A glutamate on one helix of the target, a DUF86 domain-containing protein, accepted two backbone hydrogen bonds from the starting nanobody's CDR3. Beside it lay a hydrophobic patch, and further along, a pair of acidic side chains faced CDR2.

Target sequence: MKSRLGDKVRLLHIKEAIIEVLSYVDGVNFEAFEANSMIYNASIRQLEVIGEASNRLSEELRKQYPNIPWRQIVGLRNMLIHEYFGVDINIVWDVIRNELPPLLITINEMIDLLEEE

Starting nanobody: QVQLQESGGGLVQPGSSLRLSCAASGFTFSKFAMHWVRQAPGKGPEWVSIISSNNKFQNYATSVKGRFSISRDNPSKTLYLQMNSLRPEDSAVYYCARALLFALFFDKKELEAYRGQGTQVTVSS

Co-folded model of the target and the binder:
């Protein structure tokens, strides 16, 4: 059920997944990331968690944040699953380094607003 | 139509401070998270800082954390970036932007529609 009541739990799952991925790459450069299949596979798994939880957010909440490309975030999970052997590690790295930190700020804001309701 | 105008850039020596301003119009400023992004010659855009719409949450790129401070004044529709202890590697055009997350999923025209023209910061000895 995609309801407002479940949105907070799903946002917390997204937040936890972001924090987990950011911890995996702390102190890691791209060359080390590309060379370490345990790190990049764990990172891809967390991106899947983010996509799954995002897919379960209510439409009402998603409409309030049109600056987040919700369909593409859900579709990123599907791309990672179907093209695992052909996945561009550069895209994964770029998402982790440039997209997840700003997303975390917006996720925190969303959680905060739901708690005030 | 989103309109953003940056100001406050200039030529300064290493160790100096600058304060950038961004005047916003054409949208409800207080409802949107805002970014500072910079671009040095021959390099891709680099995210610098984000501030939430309600001023409660901020984050910074590792390269500027502890030196730069983002702030906003929602009544005056103005975004700020205080830059302290400037280094030559901070030299870039600085853009104020309404935050679009996961920029790789937006085309160049969409990204440019939500940022200003930029202000040049040059740090040289």
């Amino acid at each position: 059920m995609k309801s407002r009541l479940g949105d907070k739990v799903r946002l917390l799952h997204i937040k936890e997944a972001i924090i987990e991925v950011l911890s995996y790459v702390d102190g890691v450069n791209f060359e080390a990331f590309e060379a370490n299949s345990m790190i990049y596979n764990a990172s891809i798994r967390q991106l899947e968690v983010i996509g799954e939880a995002s897919n379960r957010l209510s439409e009402e909440l998603r409409k309030q944040y049109p600056n987040i490309p919700w369909r593409q975030i859900v579709g990123l999970r599907n791309m990672l699953i179907h093209e695992y052997f052909g996945v561009d590690i550069n895209i994964v790295w770029d998402v982790i380094r440039n997209e997840l930190p700003p997303l975390l700020i917006t996720i925190n804001e969303m959680i905060d607003l739901l708690e005030e309701e | 139509q989103v309109q953003l105008q940056e100001s406050g850039g200039g030529l300064v020596q290493p160790g100096s401070s600058l304060r950038l301003s961004c005047a916003a119009s054409g949208f409800t400023f207080s409802k949107f998270a805002m970014h500072w992004v910079r671009q040095a010659p021959g390099k891709g855009p680099e995210w610098v800082s984000i501030i939430s719409s309600n001023n409660k949450f901020q984050n910074y790129a590792t390269s500027v954390k502890g030196r730069f401070s983002i702030s906003r004044d929602n009544p005056s529709k103005t975004l700020y970036l205080q830059m302290n202890s400037l280094r030559p590697e901070d030299s870039a055009v600085y853009y104020c932007a309404r935050a679009l997350l996961f920029a790789l999923f937006f085309d160049k025209k969409e990204l440019e529609a939500y940022r200003g023209q930029g202000t040049q910061v040059t740090v040289s000895s």

Every structure and binding effect here was computed, not measured. Numbering runs sequentially along each chain rather than following an antibody scheme.

Step 1 was Phe57Leu + Leu104Phe. In CDR2, Phe57 lay against target Ile105, Asn108, Glu109 and Asp112; in CDR3, Leu104 grazed target Asp94, Val95 and Glu99. The model said the pair weakened the interface, and it was dropped. No reliable pose emerged to show why.

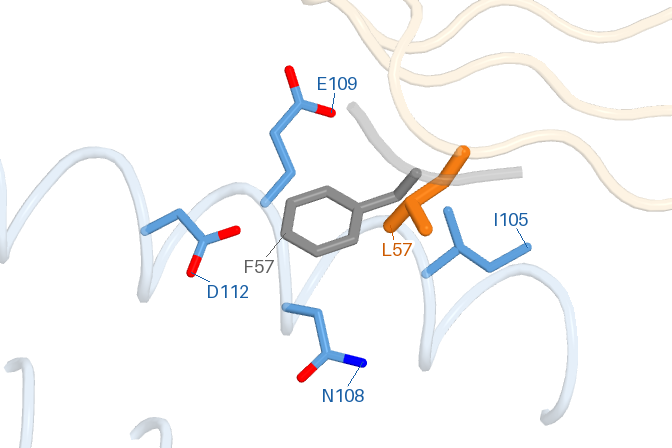
Phe57Leu, with the old side chain gray, the new one orange, and target Ile105, Asn108, Glu109 and Asp112 blue. Throughout, dashed lines are the polar contacts of just the one model drawn; the text counts only contacts that most of the models share.

Step 2, Leu100Glu + Phe105Gly, changed CDR3 where Leu100 touched target Asn67 and Phe105 covered target Pro69 and Gln72. This binder was predicted to engage less tightly than the start. Its pose was uncertain, though glycine could hardly replace the ring's packing.

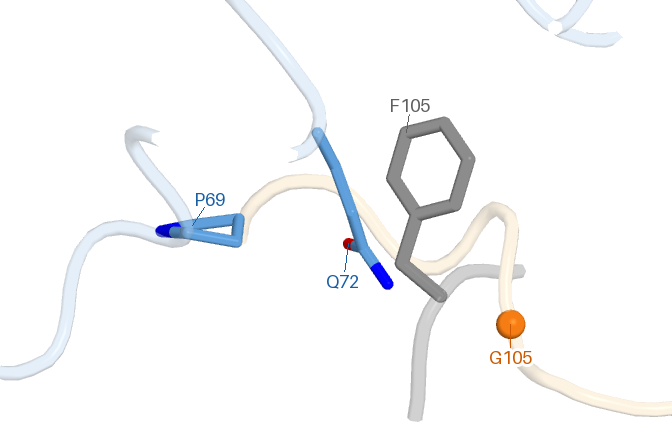
Phe105Gly beside target Pro69 and Gln72.

Step 3 was Ser52Asn + Leu101Ile. CDR2's Ser52 touched target Glu109, while CDR3's Leu101 shared a backbone hydrogen bond with target Asn67 and contacted Ile68, Pro102, Leu103 and Thr106. The variant was expected to bind far more avidly and became the best design so far. Asn52 made only glancing contact and Ile101 let go of target Thr106, but binder Phe102 now reached target Leu76 and Leu100, and the backbone of binder Leu104 bonded to target Glu99. Beta-branched isoleucine may have seated the loop better.

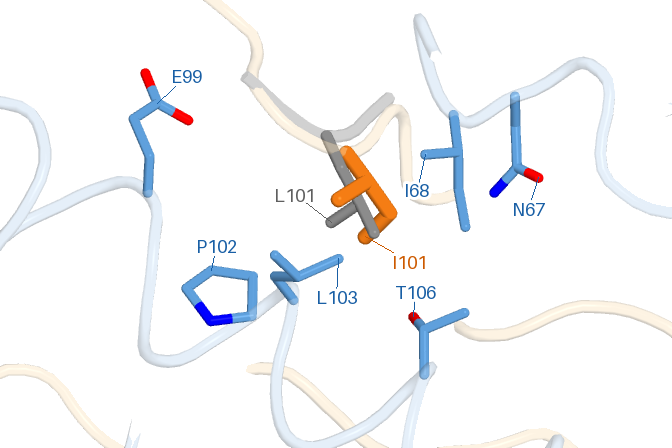
Leu101Ile among target Asn67, Ile68, Pro102, Leu103 and Thr106.

Step 4 was His35Gln + Asn59Val. CDR1's His35 brushed target Pro102, and CDR2's Asn59 rested on target Ile105. Following these mutations, modelled binding was weaker, and neither was kept. Gln35 had no stable contact. Val59 touched target Pro101 and Ile105, but binder Trp47 and Phe57 lost packing, suggesting that the neighbouring surface had shifted.

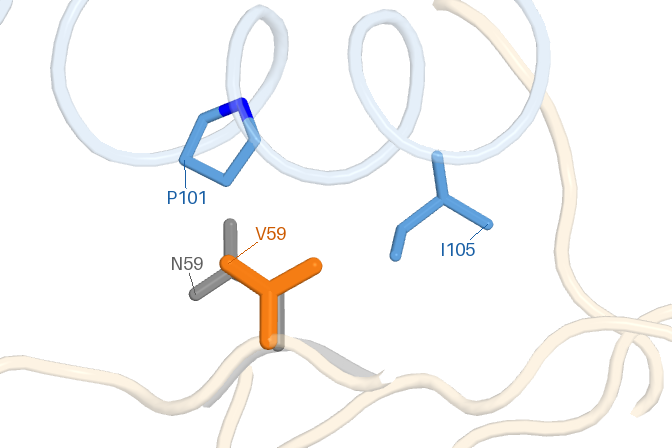
Asn59Val beside target Pro101 and Ile105.

Step 5 was Asn52Ser + Phe57Tyr. Binder Asn52 skimmed target Ile105 and Glu109, while Phe57 covered both, along with Asn108 and Asp112. The variant was a better predicted binder than the best design so far and replaced it. Tyr57 retained most of the packing and hydrogen-bonded to target Asp112, although binder Lys56 lost its packing there. Since Ser52 remained peripheral, tyrosine's hydroxyl seemed the likelier contributor.

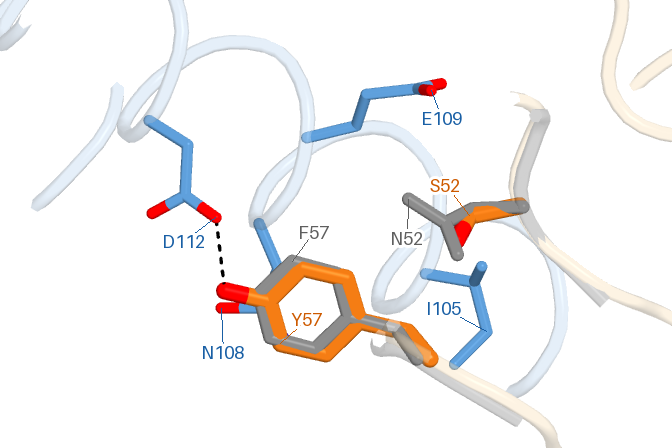
Asn52Ser + Phe57Tyr with target Ile105, Asn108, Glu109 and Asp112.

Step 6, Tyr57Thr + Ala99Tyr, replaced that tyrosine and a CDR3 alanine whose backbone bonded to target Asn67. The model indicated a greatly weakened interface, so the step 5 design stayed. With no trustworthy pose, both the missing ring and crowding in CDR3 remained possible causes.

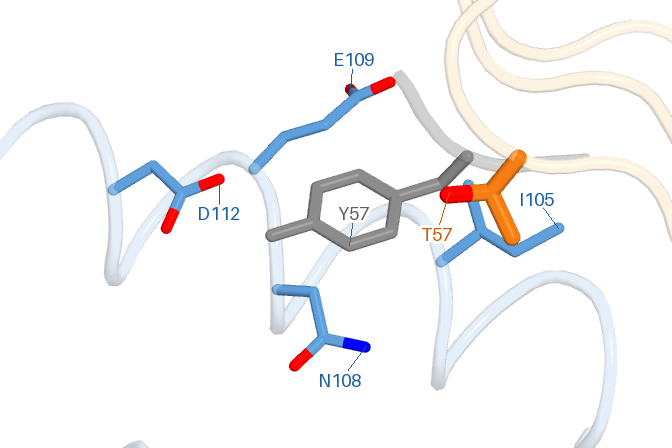
Tyr57Thr facing target Ile105, Asn108, Glu109 and Asp112.

Step 7 was Lys56Ile + Leu100Asn. CDR2's Lys56 formed a salt bridge with target Asp112, and binder Leu100 leaned on target Asn67. Computed engagement was less tight than for the best design so far. Both replacements merely brushed their partners, and binder Phe102 lost its backbone bond to target Glu99. Losing the charge pair plausibly contributed.

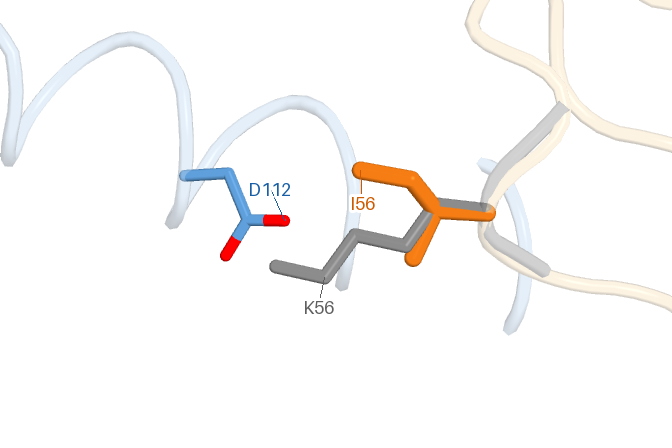
Lys56Ile opposite target Asp112.

Step 8 was Leu100Gly + Ile101Leu. Both old residues met target Asn67, and Ile101 also touched target Ile68, Pro102 and Leu103. This binder was expected to bind far less avidly than the step 5 design. It could not be placed reliably; adding glycine and removing a beta branch might have loosened CDR3.

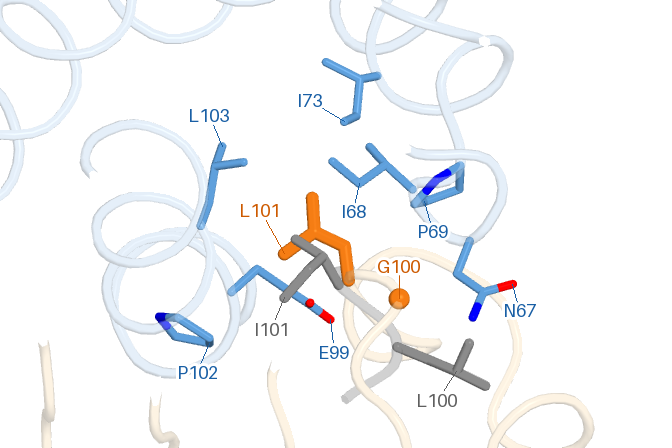
Leu100Gly + Ile101Leu near target Asn67, Ile68, Pro102 and Leu103.

Step 9, Ile50Trp + Asn54Gln, altered CDR2 where Ile50 sat against target Pro102 and Ile105 and the Asn54 backbone bonded to target Glu109. Afterwards, predicted binding was much weaker, and the pair was discarded. The pose was unresolved, but tryptophan may have been too bulky against the helix.

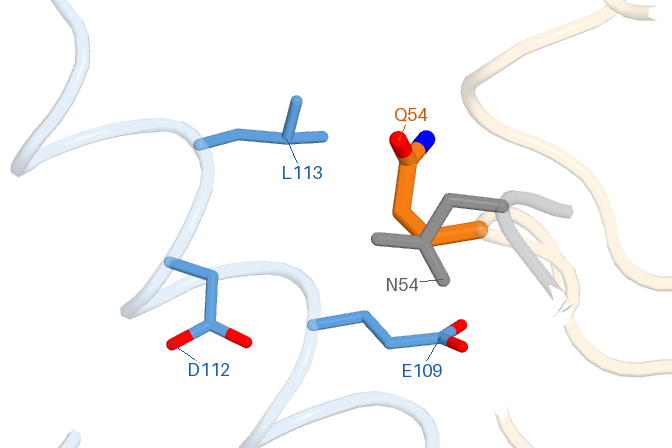
Asn54Gln near target Glu109, Asp112 and Leu113.

Step 10 was Gln58Ile + Ile101Leu. CDR2's Gln58 scarcely reached target Ile105, while binder Ile101 lay between the target's Asn67 loop and Pro102 helix. The variant was a far worse predicted binder than the best design so far. No dependable structure resulted, although leucine at binder position 101 had now accompanied two large losses.

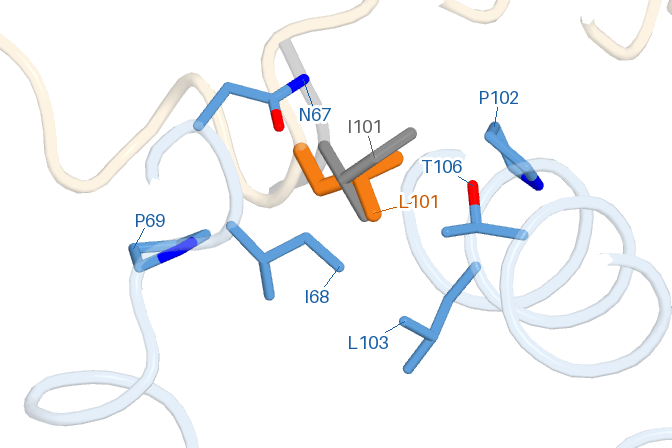
Ile101Leu among target Asn67, Ile68, Pro69, Pro102, Leu103 and Thr106.

Step 11 was Ile50Phe + Asn59Ile. Both old residues touched target Ile105, with Ile50 also on target Pro102 and Asn59 on target Pro101. According to the model, the interface weakened, so neither was retained. The replacements kept those contacts, and binder Trp47 gained a bond to the backbone of target Arg97. However, Trp47 left target Pro102, and binder Ala99 and Leu100 lost contacts with target Asn67, perhaps because the extra bulk tilted the nanobody.

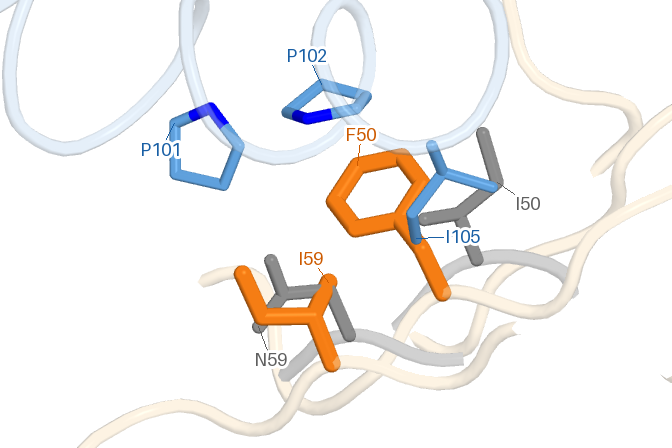
Ile50Phe + Asn59Ile against target Pro101, Pro102 and Ile105.

Step 12 was Asn59Val + Phe102Asn. Binder Asn59 touched target Pro101 and Ile105; Phe102 nestled among target Pro69, Ile73, Leu76, Val95, Glu99, Leu100 and Leu103. This binder was predicted to engage far less tightly than the step 5 design. There was no convincing pose, but a small amide would probably fill that largely hydrophobic pocket poorly.

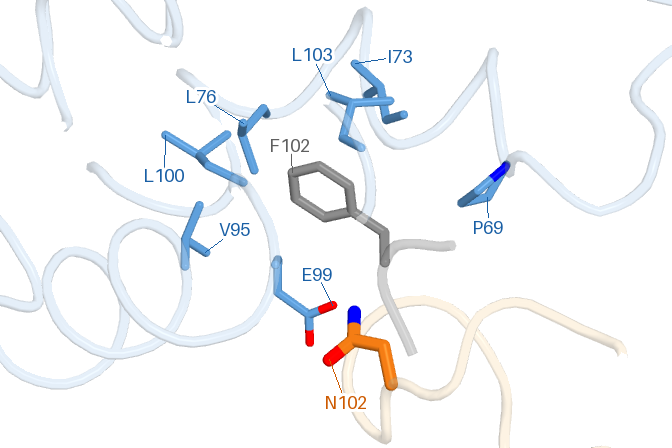
Phe102Asn, laid onto the earlier design's pose, amid target Pro69, Ile73, Leu76, Val95, Glu99, Leu100 and Leu103.

Step 13 was Ile101Leu + Leu104Arg. Binder Ile101 met target Asn67, Ile68, Pro102 and Leu103, while Leu104 held target Glu99 through packing and a backbone bond. The variant was expected to bind much less avidly than the best design so far. Arg104 traded those contacts for a salt bridge to target Asp94. Leu101 regained target Thr106, while binder Phe102 withdrew from target Leu76 and Leu100. This reversal of step 3 suggested that isoleucine helped position the neighbouring ring.

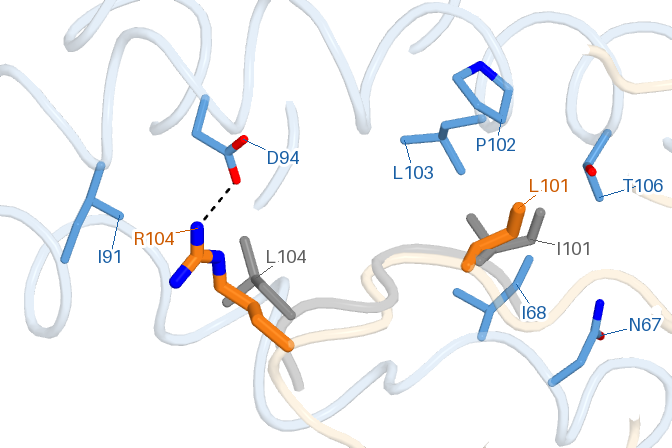
Ile101Leu + Leu104Arg with target Asn67, Asp94, Pro102, Leu103 and Thr106.

Step 14 was Ser53Arg + Leu104Lys. CDR2's Ser53 bonded to target Glu109 through both backbone and hydroxyl, and binder Leu104 lay on target Glu99. With these mutations, computed binding became far weaker, leaving the step 5 design in place. Arg53 formed a salt bridge with target Glu109, and Lys104 with target Asp94. As with arginine at 104, the hold on target Glu99 disappeared there, possibly outweighing the new charge pairs.

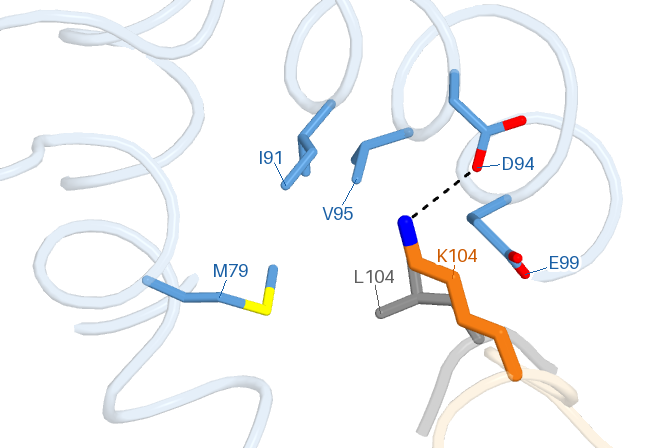
Leu104Lys near target Met79, Ile91, Asp94, Val95 and Glu99.

Step 15 was Ala99Asp + Phe106Arg, both in CDR3. The Ala99 backbone bonded to target Asn67, and Phe106 rested on target Pro69. The variant was a better predicted binder and became the best design so far. Asp99 hydrogen-bonded to target Asn67, while Arg106 bonded to that residue's backbone and still touched Pro69. Binder Leu100 and Ile101 lost their Asn67 contacts, but Ile101 shifted from target Ile68 to Pro69, and binder Phe105 reached target Ile91 and Val95. Polar side chains may have suited this loop's amide groups, though neither mutation was tested alone.

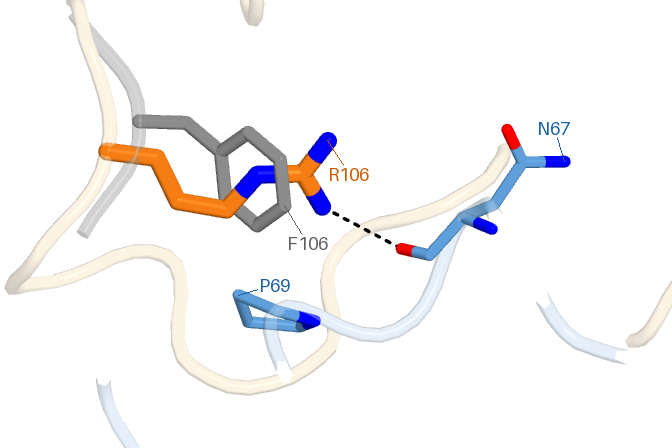
Phe106Arg beside target Asn67 and Pro69.

Step 16 was Ile50Met + Arg98Thr. Binder Ile50 contacted target Pro102 and Ile105, and CDR3's Arg98 grazed target Asn67. The model said the interface was much weaker than in step 15. The pose was too uncertain to explain the loss.

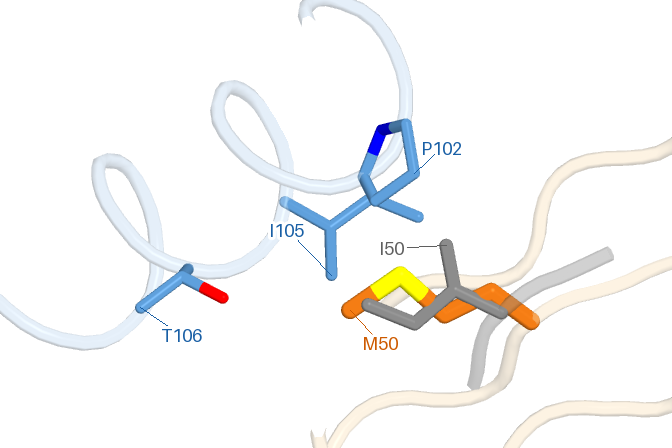
Ile50Met facing target Pro102, Ile105 and Thr106.

The step 15 design ranked best overall, with predicted binding far stronger than the start's. It carried Phe57Tyr + Ala99Asp + Leu101Ile + Phe106Arg.

Final nanobody: QVQLQESGGGLVQPGSSLRLSCAASGFTFSKFAMHWVRQAPGKGPEWVSIISSNNKYQNYATSVKGRFSISRDNPSKTLYLQMNSLRPEDSAVYYCARDLIFALFRDKKELEAYRGQGTQVTVSS

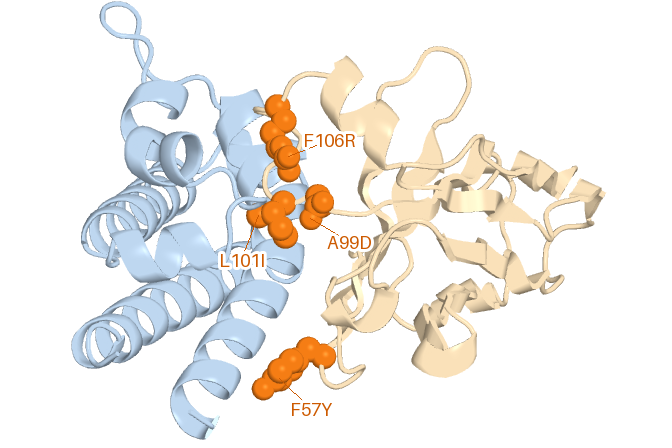
The final complex, with the target pale blue, the binder pale orange and the side chains that differ from the start as orange spheres.

For this target, the predictions favored a CDR3 with Phe102 in the hydrophobic pocket, beta-branched Ile101 beside it and Phe105 covering nearby nonpolar surface. The backbone of binder residues 102 to 104 held target Glu99, while polar Asp99 and Arg106 together engaged target Asn67. Along the target helix from Pro101 to Asp112, they favored framework Trp47 with Ile50 and Asn59 for packing, Ser53 bonded to target Glu109, and positive Lys56 and aromatic, hydroxyl-bearing Tyr57 at target Asp112.

The predictions disfavored variants that removed the binder's rings at 57, 102 or 105, or placed leucine at 101, a positive charge at 104, a longer or bulkier residue at 50, or a branched hydrophobe at 59. Because mutations always came in pairs, each of these preferences remained an inference.